A loop leucine, met by two hydrophobic antibody side chains, marks the binding site on this PglD N-terminal domain-containing protein from Pseudonocardiaceae. The site also offers valines and prolines, a tyrosine and a helical glutamate. The binder is an antibody Fv, numbered sequentially along each chain. Nothing here is measured; all structures and effects are predicted.

Target sequence: MSANDEAGVAPILLLGTGDRAKAALAAVRKRPYTWIPVGFLDDDPAMHGKDVDGVPVLGAIDLVYELPDAGLVACDPGLRDRVLLPEERWVTP

Starting design: VH: QVQLVQSGAEVKKPGASVKVSCKASGYTSTVFYINWVRQATGQGLEWMGWILLNVPAKGYAQKFQGRVTMTRNTSISTAYMELSSLRSEDTAVYYCARMVILKPGGLLPYWGQGTTVTVSS VL: QSVLTQPPSVSAAPGQKVTISCSGSSSIFAYLAVSWYQQLPGTAPKLLIYDNNKRASGIPDRFSGSKSGTSATLGITGLQTGDEADYYCGTPDPDVPLAIVFGGGTKLTVL

That leucine, Leu58, lies against heavy-chain Trp50 and Leu52 of CDR-H2. CDR-H1 reaches the target's Glu66, CDR-H3 its N-terminal segment, CDR-L1 its Tyr33 and CDR-L3 its Val38. Each step makes one replacement in the template, the best design so far, and only improvements are carried forward.

The first step is light-chain Leu98Phe in CDR-L3, where the leucine rests on target Val38. Relative to the template, it makes the Fv a poorer predicted binder. The variant cannot be placed reliably on the target; a rigid ring may fit less readily than the branched leucine.

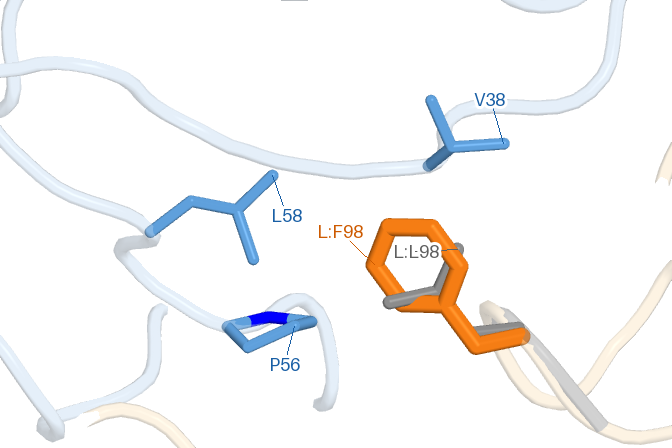
Light-chain Leu98Phe, with the old side chain gray, the new one orange, and target Val38, Pro56 and Leu58 blue. Each close-up shows one of several predicted models, with close polar atoms joined by dashes; some don't hold up in repeat predictions, and the text doesn't count them.

Heavy-chain Val31Leu lengthens a CDR-H1 residue that lies against target Leu63 and Glu66 and hydrogen-bonds to the latter through its backbone. This variant is predicted to bind more weakly than the template. Its bound arrangement is uncertain, but room beside the target helix may be limited.

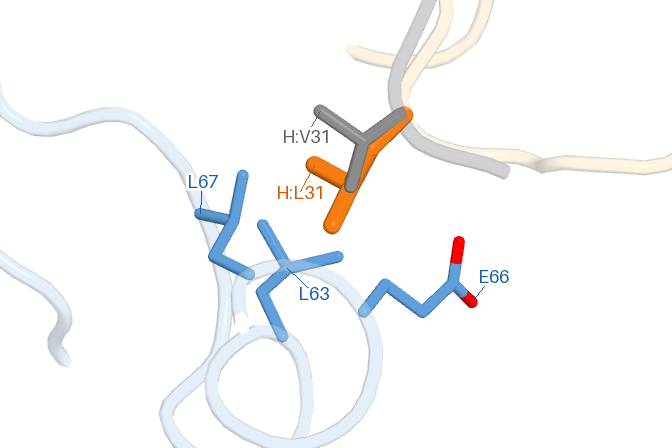
Heavy-chain Val31Leu, overlaid on the template's pose, with target Leu63, Glu66 and Leu67.

Light-chain Ile28Asn puts an amide in CDR-L1, where isoleucine covers target Pro32 and Tyr33. With it, the design likely ranks far below the template in predicted binding. No dependable complex emerges. Both target rings offer nonpolar faces, which asparagine would probably complement poorly.

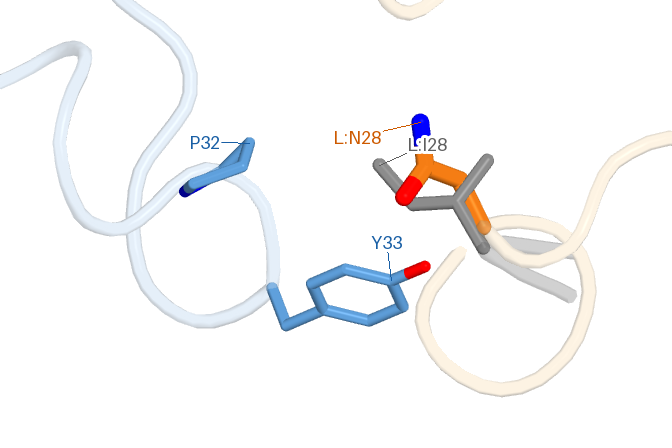
Light-chain Ile28Asn, overlaid on the template's pose, with target Pro32 and Tyr33.

Heavy-chain Lys103Asn removes a charge from CDR-H3, where the lysine only grazes target Pro11 and Asp69. Taken on its own, it appears neutral for modelled binding. Asparagine brushes the same residues plus target Val9 and Ala10, while heavy-chain Ala57 gains contact with target Leu58. The charge evidently contributes little, and the template keeps its lysine.

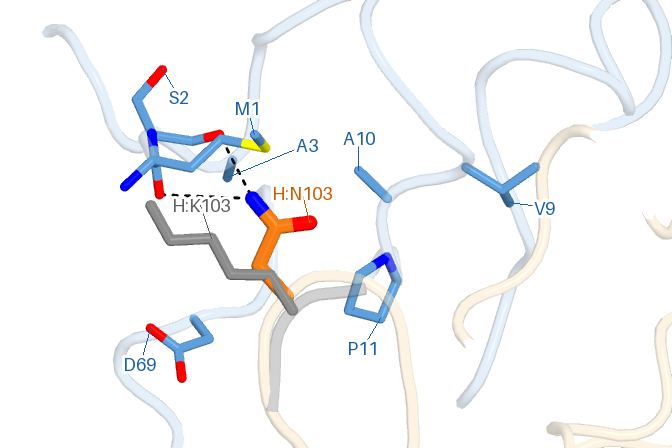
Heavy-chain Lys103Asn with target Val9, Ala10, Pro11 and Asp69.

Light-chain Leu32Arg alters a CDR-L1 residue in glancing contact with target Val9 and Ile36. It makes the Fv a far poorer predicted binder than the template. The model leaves the complex unresolved, though a long, charged side chain would plausibly be costly beside two aliphatic residues.

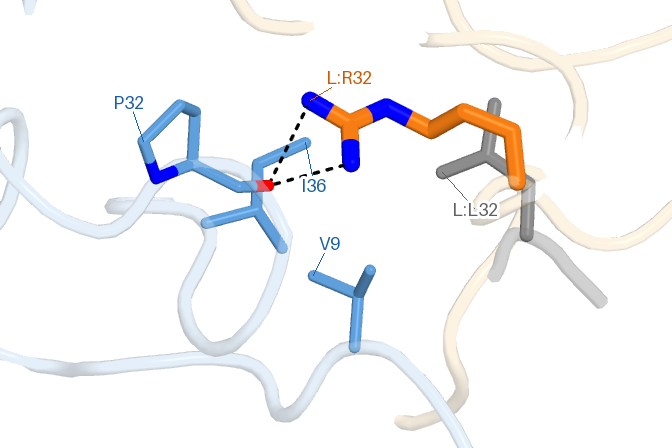
Light-chain Leu32Arg with target Val9, Pro32 and Ile36.

Heavy-chain Val31Ala trims the valine that meets target Leu63 and Glu66. This variant is expected to bind about as strongly as the template, so valine stays. Alanine keeps the Leu63 contact but loses both the packing and the hydrogen bond with Glu66. Together with the leucine result, this suggests that the position tolerates less bulk more easily than more.

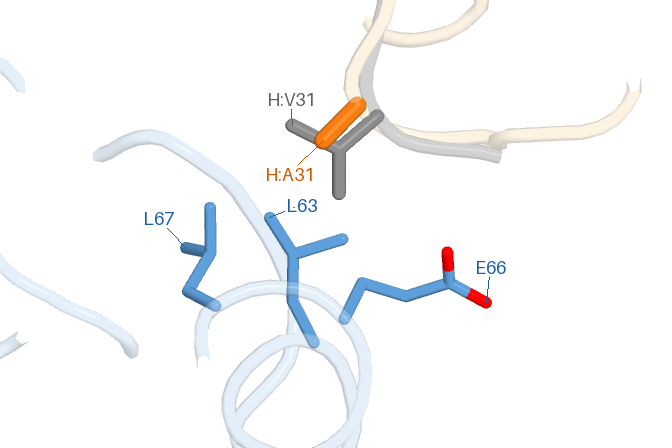
Heavy-chain Val31Ala with target Leu63, Glu66 and Leu67.

Heavy-chain Pro104Arg exchanges a CDR-H3 proline that sits against target Val9. With it, the design ranks far above the template in predicted binding and becomes the new template. Arginine lies against target Gly8, and light-chain Leu98 gains contact with target Leu58. Meanwhile heavy-chain Thr30 loses its hydrogen bonds to target Glu66, and light-chain Ile28 leaves target Pro32. A longer side chain on a freer backbone may follow the target's N-terminal loop better, although these mixed changes do not explain so large a gain.

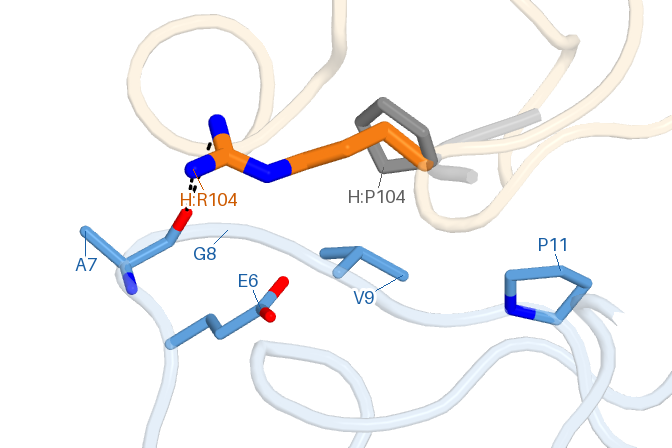
Heavy-chain Pro104Arg with target Glu6, Ala7, Gly8, Val9 and Pro11.

Heavy-chain Pro56Trp exchanges a CDR-H2 proline that leans on target His48. This variant is computed to bind far more weakly than the template. The tryptophan's backbone hydrogen-bonds to that of target Gly49, but the His48 contact disappears, as does that between light-chain Leu98 and target Leu58. Proline's compact ring probably both fits the histidine and shapes the loop.

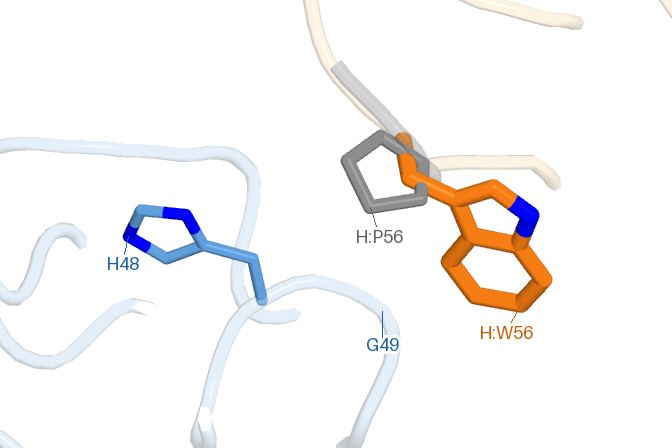
Heavy-chain Pro56Trp with target His48 and Gly49.

Light-chain Leu32Val shortens a leucine that, in the current template, sits against target Val9. With it, the design likely falls far below the template in modelled binding. No trustworthy geometry is obtained. Since arginine also fares badly here, the position seems to need both the nonpolar character and the shape of leucine.

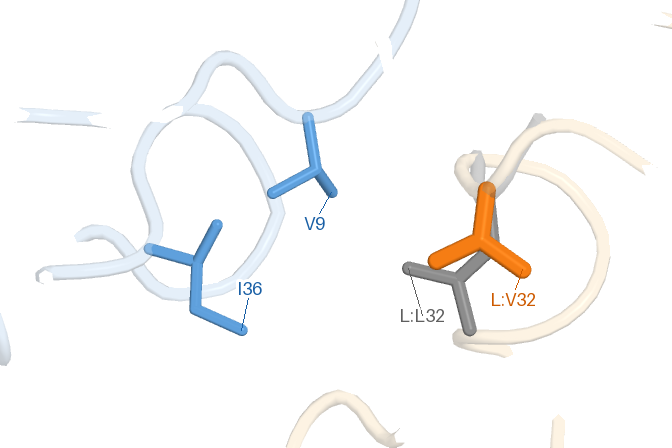
Light-chain Leu32Val with target Val9 and Ile36.

Heavy-chain Leu52Trp enlarges one of the CDR-H2 residues touching target Leu58. On its own, it appears to disfavor predicted binding strongly. The variant's placement is uncertain. With heavy-chain Trp50 already against the same leucine, a second indole may crowd the cluster.

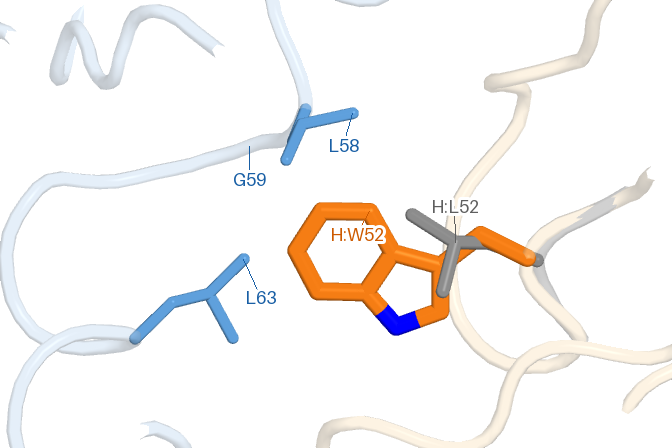
Heavy-chain Leu52Trp, overlaid on the template's pose, with target Leu58, Gly59 and Leu63.

Heavy-chain Ala57Gly removes the methyl group from another CDR-H2 neighbor of target Leu58. It makes the Fv a much poorer predicted binder than the template. Glycine holds no lasting contact with the target, and light-chain Leu98 also parts from Leu58. At target Glu66, a hydrogen bond from heavy-chain Ser29 gives way to one from the heavy-chain Thr30 backbone. Lost packing and a looser loop are both plausible causes.

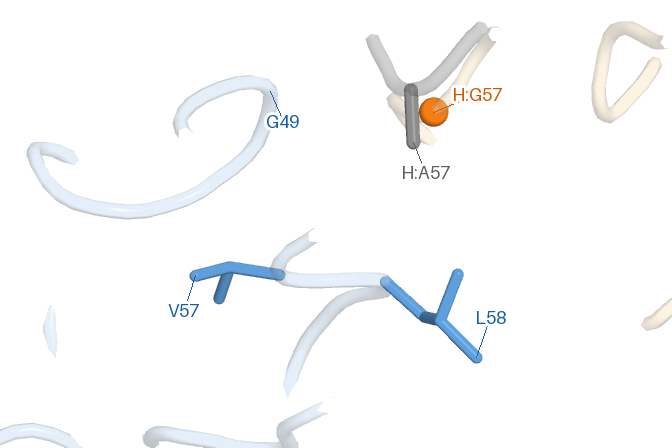
Heavy-chain Ala57Gly with target Gly49, Val57 and Leu58.

Light-chain Tyr31Asn changes a CDR-L1 residue that lies against target Tyr33 and shares a backbone hydrogen bond with target Val9. This variant is predicted to bind more weakly than the template. Asparagine keeps both interactions and adds a hydrogen bond to the Tyr33 backbone, while light-chain Leu98 loses target Leu58. The extra bond apparently does not repay the loss of a broad aromatic surface.

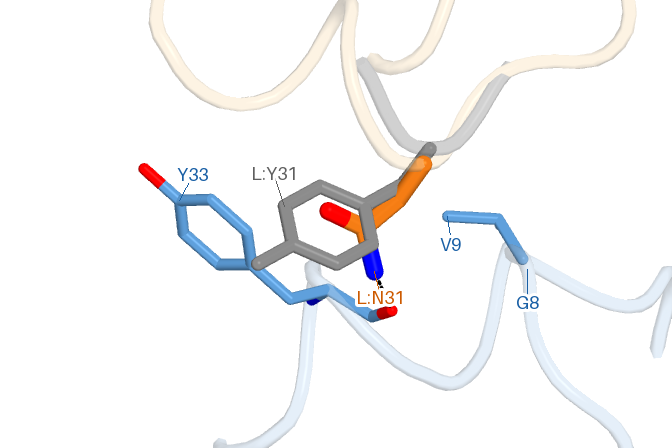
Light-chain Tyr31Asn with target Gly8, Val9 and Tyr33.

Heavy-chain Val55Glu brings a charge into CDR-H2, where valine scarcely reaches target Leu58. With it, the design ranks far above the template in computed binding, and the replacement is carried forward. Glutamate rests on target Leu63, although light-chain Leu98 again loses target Leu58. Its methylenes may reach a surface that valine cannot while the carboxylate stays solvated; no salt bridge appears that would explain the gain.

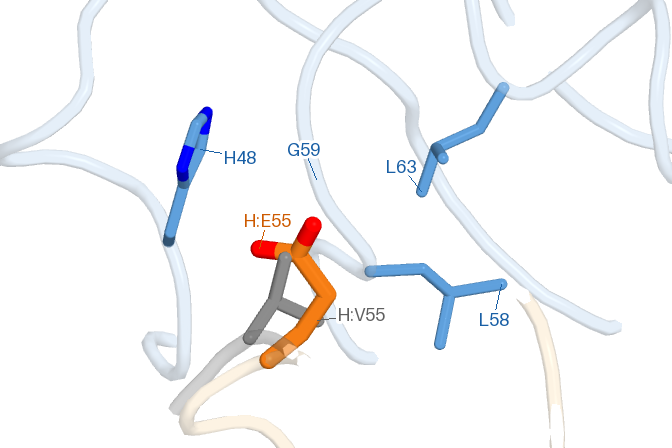
Heavy-chain Val55Glu with target His48, Leu58, Gly59 and Leu63.

Heavy-chain Ser29Arg replaces a CDR-H1 serine hydrogen-bonded to target Glu66. Taken alone, it appears neutral for predicted binding, and serine is retained. Arginine bonds to the Glu66 backbone, and heavy-chain Val31 regains its own backbone bond to that residue. One polar contact seems simply to stand in for another, without the opposite charges pairing.

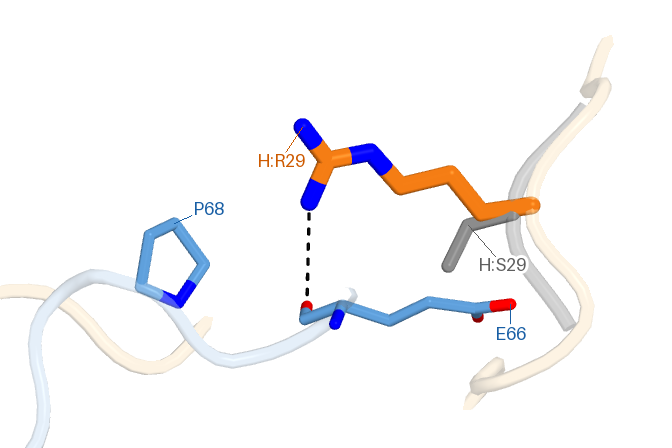
Heavy-chain Ser29Arg with target Glu66 and Pro68.

Heavy-chain Gly106Tyr adds a ring at a CDR-H3 position with no persistent target contact. Relative to the template, it makes the Fv a better predicted binder, and it is kept. Tyrosine settles on target Val38, which light-chain Pro97 no longer touches. The ring probably covers this nonpolar spot more fully than the proline does.

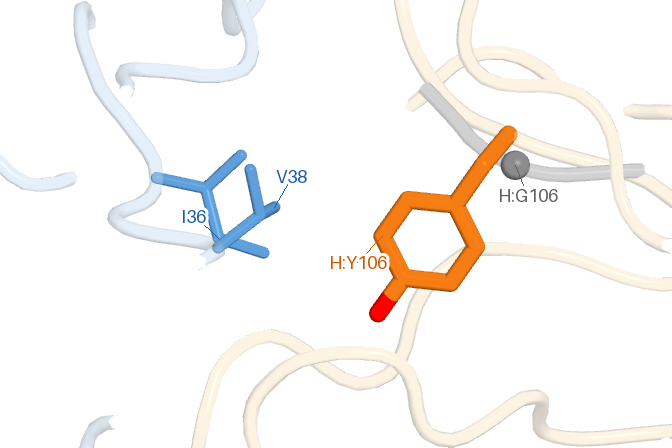
Heavy-chain Gly106Tyr with target Ile36 and Val38.

The best design of the series combines heavy-chain Val55Glu, Pro104Arg and Gly106Tyr. It ranks far above the start in predicted binding, and its interface is modelled with confidence.

Final design: VH: QVQLVQSGAEVKKPGASVKVSCKASGYTSTVFYINWVRQATGQGLEWMGWILLNEPAKGYAQKFQGRVTMTRNTSISTAYMELSSLRSEDTAVYYCARMVILKRGYLLPYWGQGTTVTVSS VL: QSVLTQPPSVSAAPGQKVTISCSGSSSIFAYLAVSWYQQLPGTAPKLLIYDNNKRASGIPDRFSGSKSGTSATLGITGLQTGDEADYYCGTPDPDVPLAIVFGGGTKLTVL

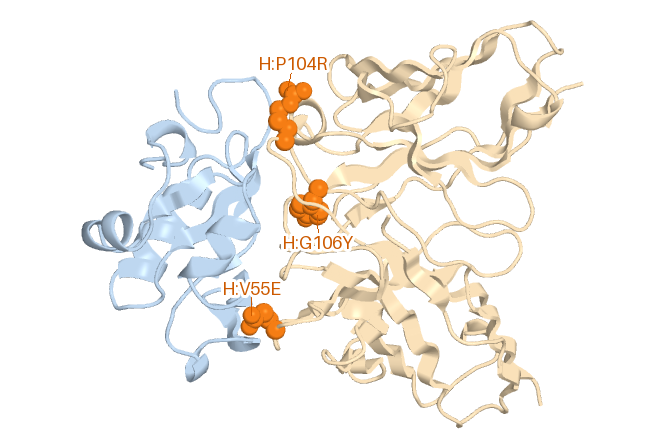
The final complex, with the target pale blue, the binder pale orange and the side chains that differ from the start as orange spheres.

The predictions favor a closely fitted, largely nonpolar interface. Heavy-chain Trp50, Leu52 and Ala57 gather around target Leu58, with heavy-chain Pro56 on target His48 and a small residue, valine or alanine, at heavy-chain position 31 beside target Leu63. Light-chain Ile28, Tyr31 and Leu32 supply aliphatic and aromatic surfaces for target Pro32, Tyr33 and Val9, and light-chain Leu98 suits target Val38.

Longer side chains are favored at three heavy-chain positions: Glu55 reaching target Leu63, Tyr106 covering target Val38, and Arg104, which in the final model lies along target Ala7 and hydrogen-bonds to its backbone. Heavy-chain positions 29 and 103 tolerate the polar alternatives tried. The predictions argue against enlarging heavy-chain Val31, Leu52 or Pro56 or light-chain Leu98, against trimming heavy-chain Ala57 or light-chain Leu32, and against exchanging the hydrophobic contacts of CDR-L1 for amides or a charge.